Editing a Minibinder Against a DUF3572 Domain-Containing Protein

The target was a DUF3572 domain-containing protein from Alphaproteobacteria.

Target sequence: MTRSVETPPGGAAHGLAIQGLSFIAEDMDRLGQFLALSGFGPAELRARAGDPAFLGGVLDFLLSDEALVVAFADWAAVDPASVLALRQKLPGGSIE

Starting binder sequence: PKIYTTFERRLLARFAILSAISPNKKLAERLLKTIKKYIKDASPENKEEFERQYKELEEKVKQQ

A model of the two together, with the target as the first chain:
């Protein structure tokens, strides 16, 4: 029985995806590519940005390109391998 | 009905993203700086609207 374990998988994945969304939004081209792929407008973004399934899609976008996910990982100060691992904690991943 | 350029639609998307990330004050302040910079390039017809939205969201972030 552990009283103070501070490694909640879902919380870290959610936080990383929020960082991913911010990273995308800071650049004109990344945001444009993300919106084109998703088909979302601003209203849909506002409604869905807290949705874990949407946030999984944010990480999928970043993982679609090796250079992109490496740049994101550097920006967020995390190991690039962590991005893939944490993606699996959000809906739409192949997690049992 | 309002007509927005592609640039302005992306700016609106940034406002939506800002609302979603705003509990993280540090990330919100970073995105606010980016939004402020881009508002300068909005069309004259829409700039006042974007400045109002910016001010509203800036206040929410500041009040956290």

Every structure and binding outcome described here came from computational prediction, and none was measured.

1. The first candidate changed R to P at position 9, in the binder's first helix, and computed binding went down. R9 had only grazed target P42, and the proline did the same, so the contacts did not explain the loss. Proline lacks a backbone amide hydrogen and may have disturbed the helix. The starting design remained the incumbent.

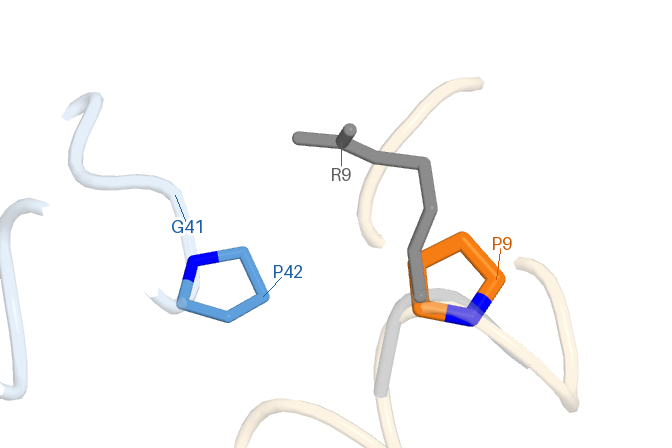
R to P at position 9 near target G41 and P42, with the old side chain in gray, the new one in orange and the target's residues in blue. Throughout, dashed lines are the polar contacts of just the one model drawn; the text goes by what most predictions agree on, which may be fewer bonds.

2. An edit of Y to E at position 38, in the second helix, left computed binding about the same. Y38 had rested against target M28, which the glutamate scarcely reached. Binder R14 also lost its hydrogen bond to the backbone of target D27, and binder T34 its contact with target E26. These interactions appeared dispensable, but the edit was not kept.

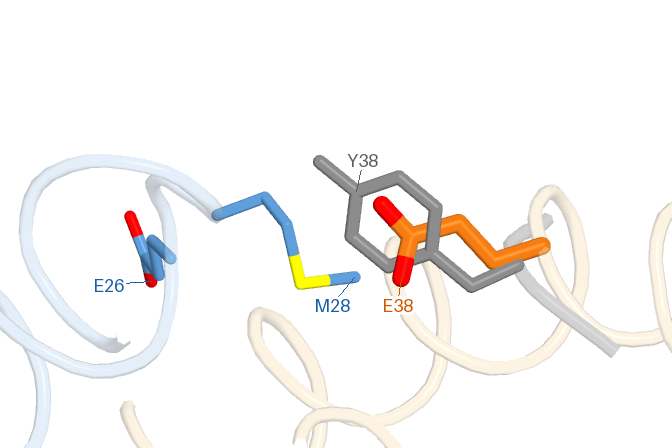
Y to E at position 38, shown with target E26 and M28.

3. This candidate combined A to Y at position 16 with R to Y at position 30, and it scored far below the incumbent. In the first helix, A16 had nestled against target P42, L45 and R46. In the second, R30 had lain against target W75 and formed a salt bridge with target E26. The candidate could not be placed reliably on the target. Crowding at the alanine's site and loss of the charge pair were both plausible causes, and neither was tested alone.

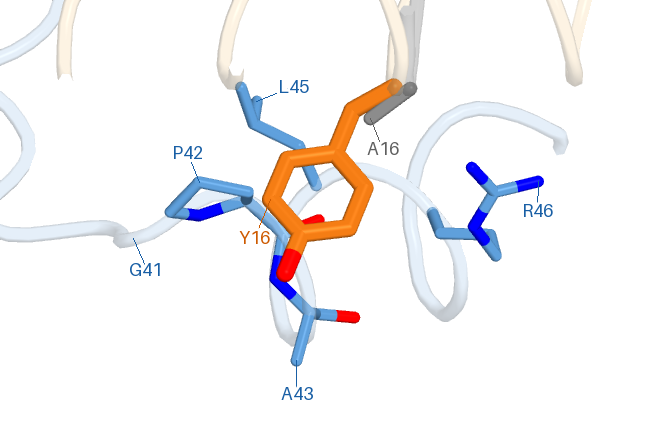
A to Y at position 16, overlaid on the incumbent's pose, with target G41, P42, A43, L45 and R46.

4. With R to K at position 9 and L to Q at position 27, the design was a much poorer predicted binder. L27, in the second helix, had covered target I18, Q19, S22 and W75, whereas R9 had merely brushed target P42. No dependable binding geometry emerged for the new residues. Lysine preserved the charge at a peripheral site, so the polar replacement of leucine seemed the likelier cause, although the pairing left this unproven.

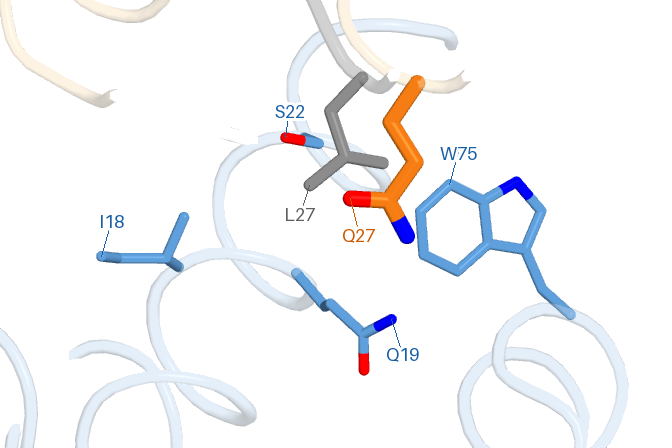
L to Q at position 27, beside target I18, Q19, S22 and W75.

5. Changing F to L at position 15, in the first helix, gave a candidate that scored about level with the incumbent. F15 had made only glancing contact with target R46, and the leucine found no consistent partner. Binder T34 also lost its contact with target E26. The aromatic ring apparently contributed little to the interface, and the incumbent stayed.

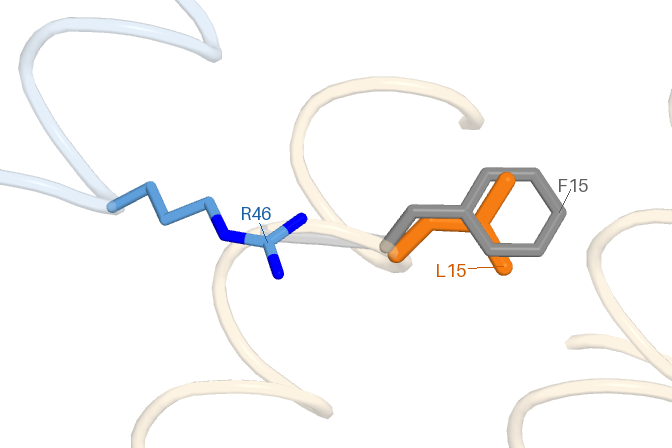
F to L at position 15, shown with target R46.

6. Two edits, I to S at position 21 and R to S at position 30, together sent computed binding sharply down. Binder I21 had packed against target I18, while S21 instead formed a hydrogen bond to target S22. Binder S30 hydrogen-bonded to target E26, replacing the arginine's salt bridge to that residue and its contact with target W75. The new bonds probably could not repay the lost packing and charge pairing, though each edit's share was unknown.

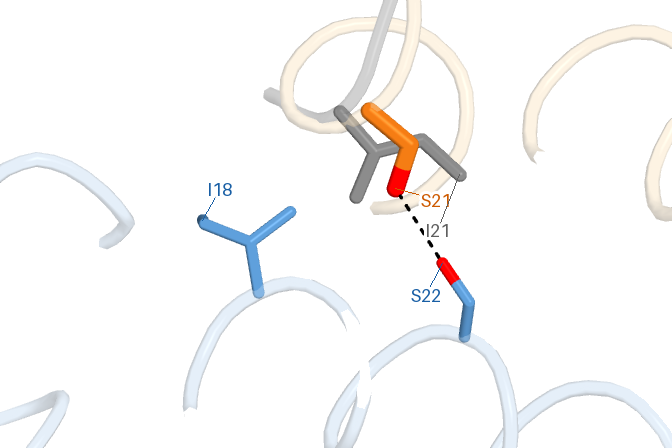
I to S at position 21, with target I18 and S22.

7. A candidate carrying A to K at position 20 and L to D at position 27 underperformed the incumbent by a wide margin in silico. A20 had lightly touched target I18 and A49, and L27 had occupied the patch around target I18 and W75. The predicted complex was too uncertain to show new contacts. Burying an aspartate in place of leucine would be costly, and the long lysine might also have lacked room.

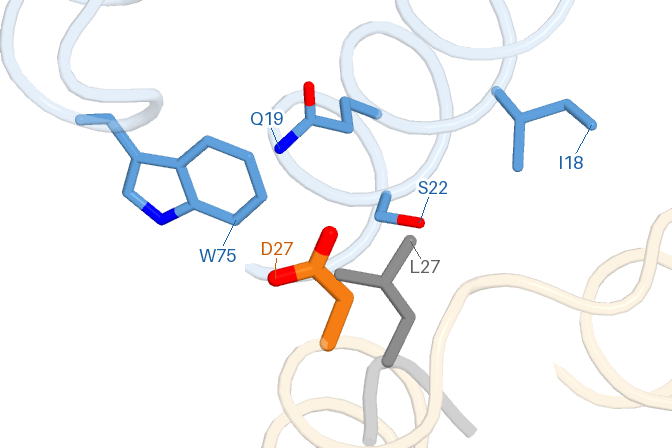
L to D at position 27, among target I18, Q19, S22 and W75.

8. After an edit of L to N at position 31, in the second helix, the design was expected to be a far weaker binder. The leucine had sat against target A25. The asparagine exchanged that contact for a hydrogen bond to target S22, and binder R14 lost its bond to the backbone of target D27. Candidate 2 had lost the latter bond without evident harm, which pointed to the missing nonpolar side chain as the main cost. The starting design was still the incumbent.

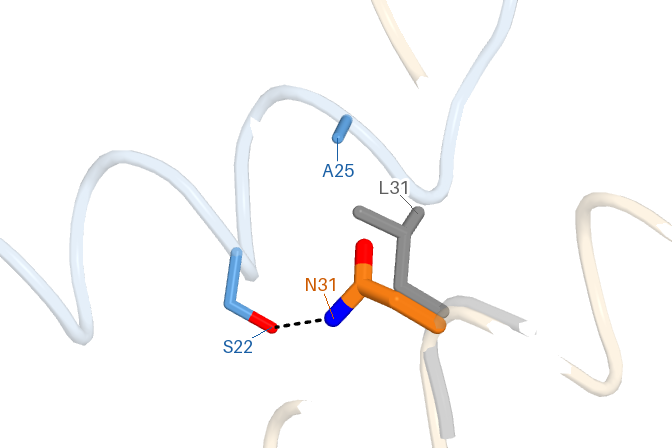
L to N at binder position 31, with target S22 and A25.

9. Pairing A to S at position 13 with T to V at position 34 made computed binding go up. S13 lay against target L35, as the alanine had, and V34 kept the threonine's contact with target E26, so their partners offered no clear explanation. Valine has a methyl group where threonine has a hydroxyl and may have fitted its surroundings better, but neither edit could be credited alone. Both were carried forward in the new incumbent.

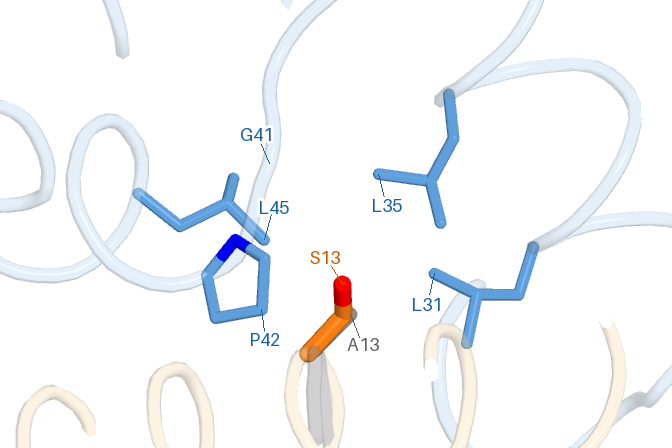
A to S at position 13, with target L31, L35, G41, P42 and L45.

10. The edit of Y to E at position 38, now made on the new incumbent, produced no appreciable change in computed binding. The tyrosine's packing against target M28 again dwindled to a marginal touch, and binder R14 lost its bond to the backbone of target D27. Binder R10 gained contact with target M28, perhaps compensating in part. The edit was not retained.

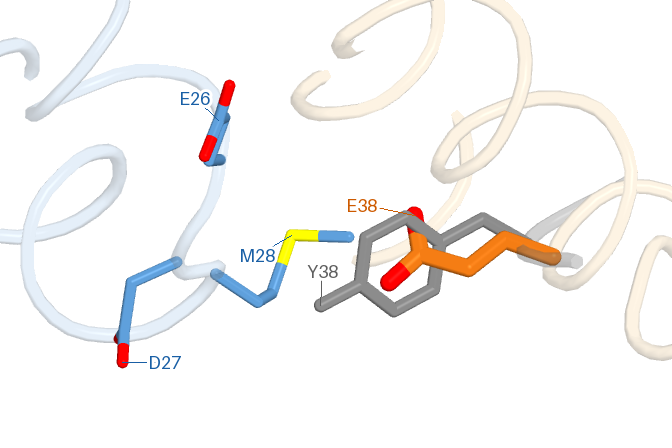
Y to E at position 38, beside target E26, D27 and M28.

11. A change of R to L at position 10, in the first helix, roughly matched the incumbent in silico. R10 had contacted target G32, and the leucine extended across target M28 and L31 as well. However, binder S13 lost contact with target L35, and binder R14 no longer bonded to the backbone of target D27. The gains and losses may have cancelled, and R10 was kept.

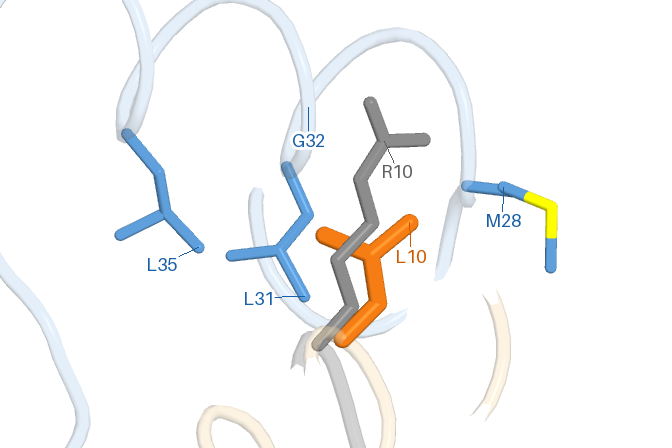
R to L at position 10, with target M28, L31, G32 and L35.

12. The candidate with S to V at position 13 and L to N at position 27 scored far below the incumbent. V13 kept the serine's contact with target L35 and also reached target L31, G41, P42 and L45. N27, by contrast, touched only target S22, giving up target I18, Q19 and W75. Every polar replacement of binder L27 had now accompanied a large loss, which suggested that the leucine mattered, although each had come with a second edit. The valine's own effect could not be separated.

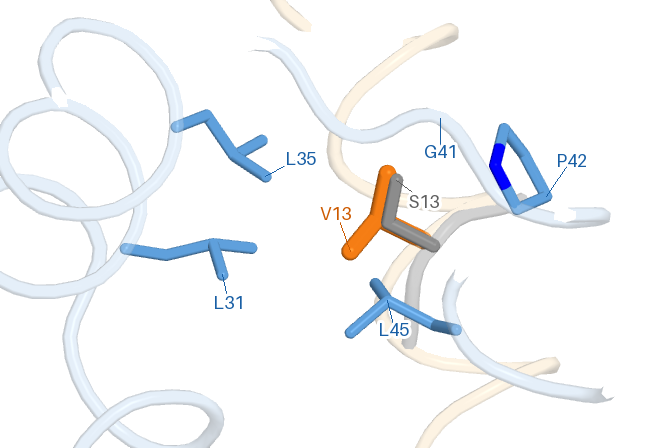
S to V at position 13, among target L31, L35, G41, P42 and L45.

13. Editing Y to N at position 38 yielded neither a better nor a poorer predicted binder. The asparagine only skimmed target M28, where the tyrosine had packed. Binder R10 gained contact with that methionine, while binder R14 lost its bond to target D27 and binder V34 its contact with target E26. As with glutamate, the site seemed to tolerate a smaller polar residue, and the incumbent was unchanged.

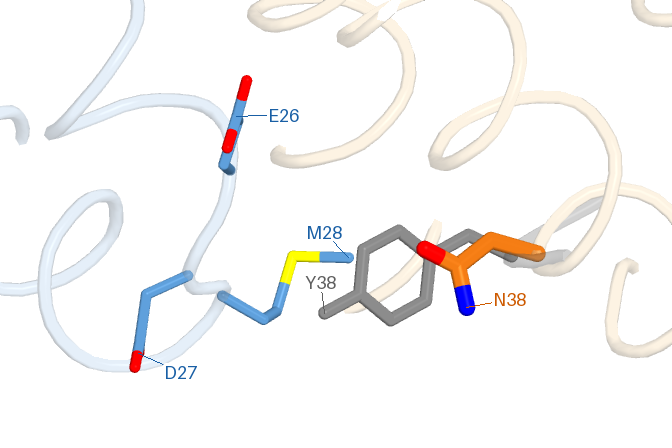
Y to N at position 38, shown with target E26, D27 and M28.

14. With L to V at position 12, in the first helix, computed binding held roughly steady. Both side chains leaned on target P42, although binder S13 lost contact with target L35 in the candidate. The shorter nonpolar residue appeared sufficient to meet the proline ring, but it brought no advantage and was not adopted.

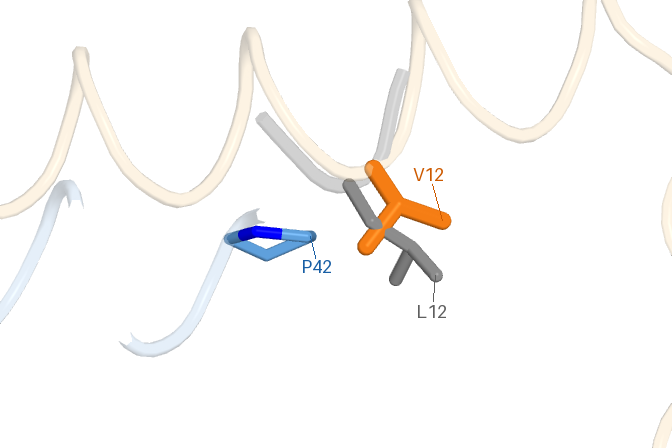
L to V at position 12, next to target P42.

15. A candidate with S to E at position 19, in the first helix, outperformed the incumbent in silico. The serine had made no lasting contact with the target, whereas the longer glutamate lay against target R46 and formed a salt bridge with it. The gain probably came from adding a complementary charge at an unused position without sacrificing existing contacts. This candidate became the incumbent.

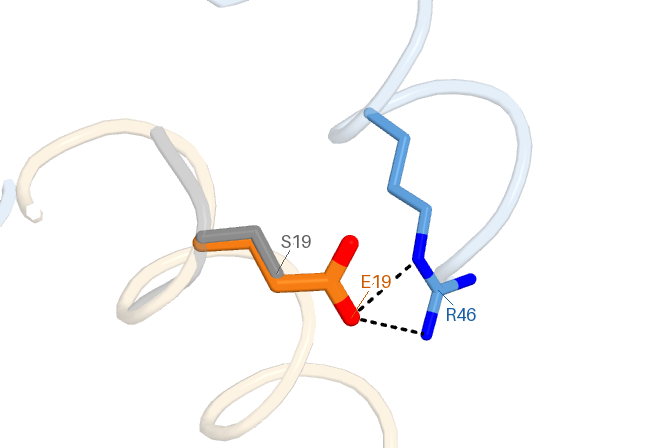
S to E at binder position 19, with target R46.

16. Following an edit of R to Q at position 14, in the first helix, the design was expected to be a stronger binder than the incumbent. R14 had hydrogen-bonded to the backbone of target A25 and D27 while lying against target M28 and L31. Q14 kept all but the D27 bond. Meanwhile, binder R10 gained a hydrogen bond to the backbone of target M28, and binder L11 came to rest against the same residue. The smaller, neutral glutamine may have let its neighbours settle closer to the target. The edit was kept.

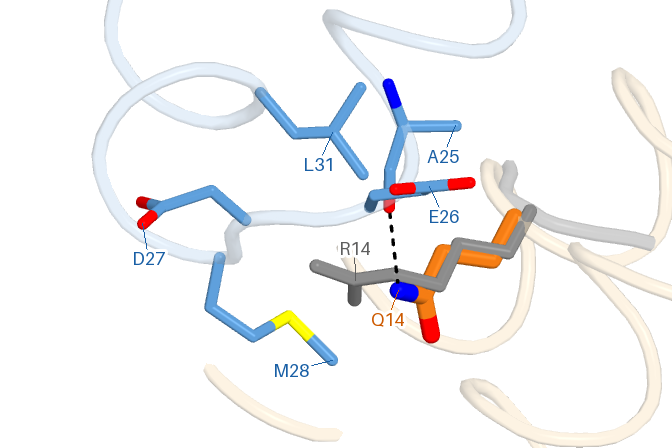
R to Q at position 14, with target A25, E26, D27, M28 and L31.

The best design overall was candidate 16, a far better predicted binder than the start, with a confidently modelled interface. It carried A to S at position 13, R to Q at position 14, S to E at position 19 and T to V at position 34.

Final binder sequence: PKIYTTFERRLLSQFAILEAISPNKKLAERLLKVIKKYIKDASPENKEEFERQYKELEEKVKQQ

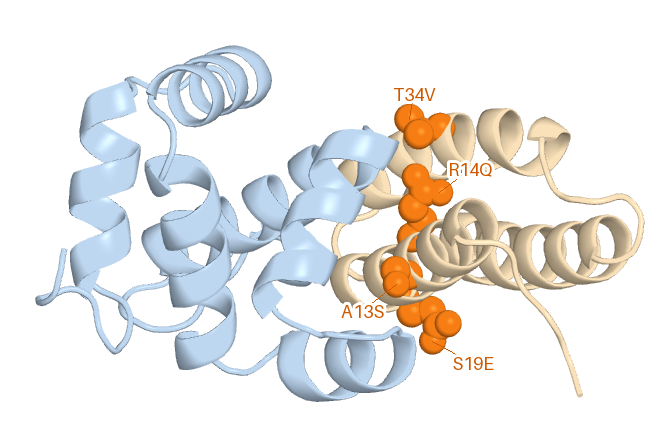
The whole final complex, with the target in pale blue, the binder in pale orange and the side chains that differ from the start as orange spheres.

For this target, the predictions favored nonpolar packing supported by well-placed charges. Binder I21, L27 and L31 covered the surface around target I18, S22, A25 and W75, and the case for a sizeable hydrophobic side chain was most direct at binder position 31. Binder I17, which was never edited, met target L21, A25 and L45, while the small binder A16 fitted against target P42, L45 and R46. An acidic residue at binder position 19 paired with target R46, and a basic one at position 30 paired with target E26.

Around target M28, the predictions preferred glutamine to arginine at binder position 14, with binder F7, R10, L11 and Y38 completing the contacts. Binder S13 and V34 were favored as a pair. Binder positions 10, 12, 15 and 38 tolerated the replacements tried without benefiting from them.

The predictions disfavored proline at binder position 9 and asparagine at position 31. On the less certain evidence of paired edits, they also disfavored polar residues at position 27, tyrosines at positions 16 and 30, and serines at positions 21 and 30. The candidates that traded hydrophobic packing for a hydrogen bond to target S22 were both much poorer predicted binders.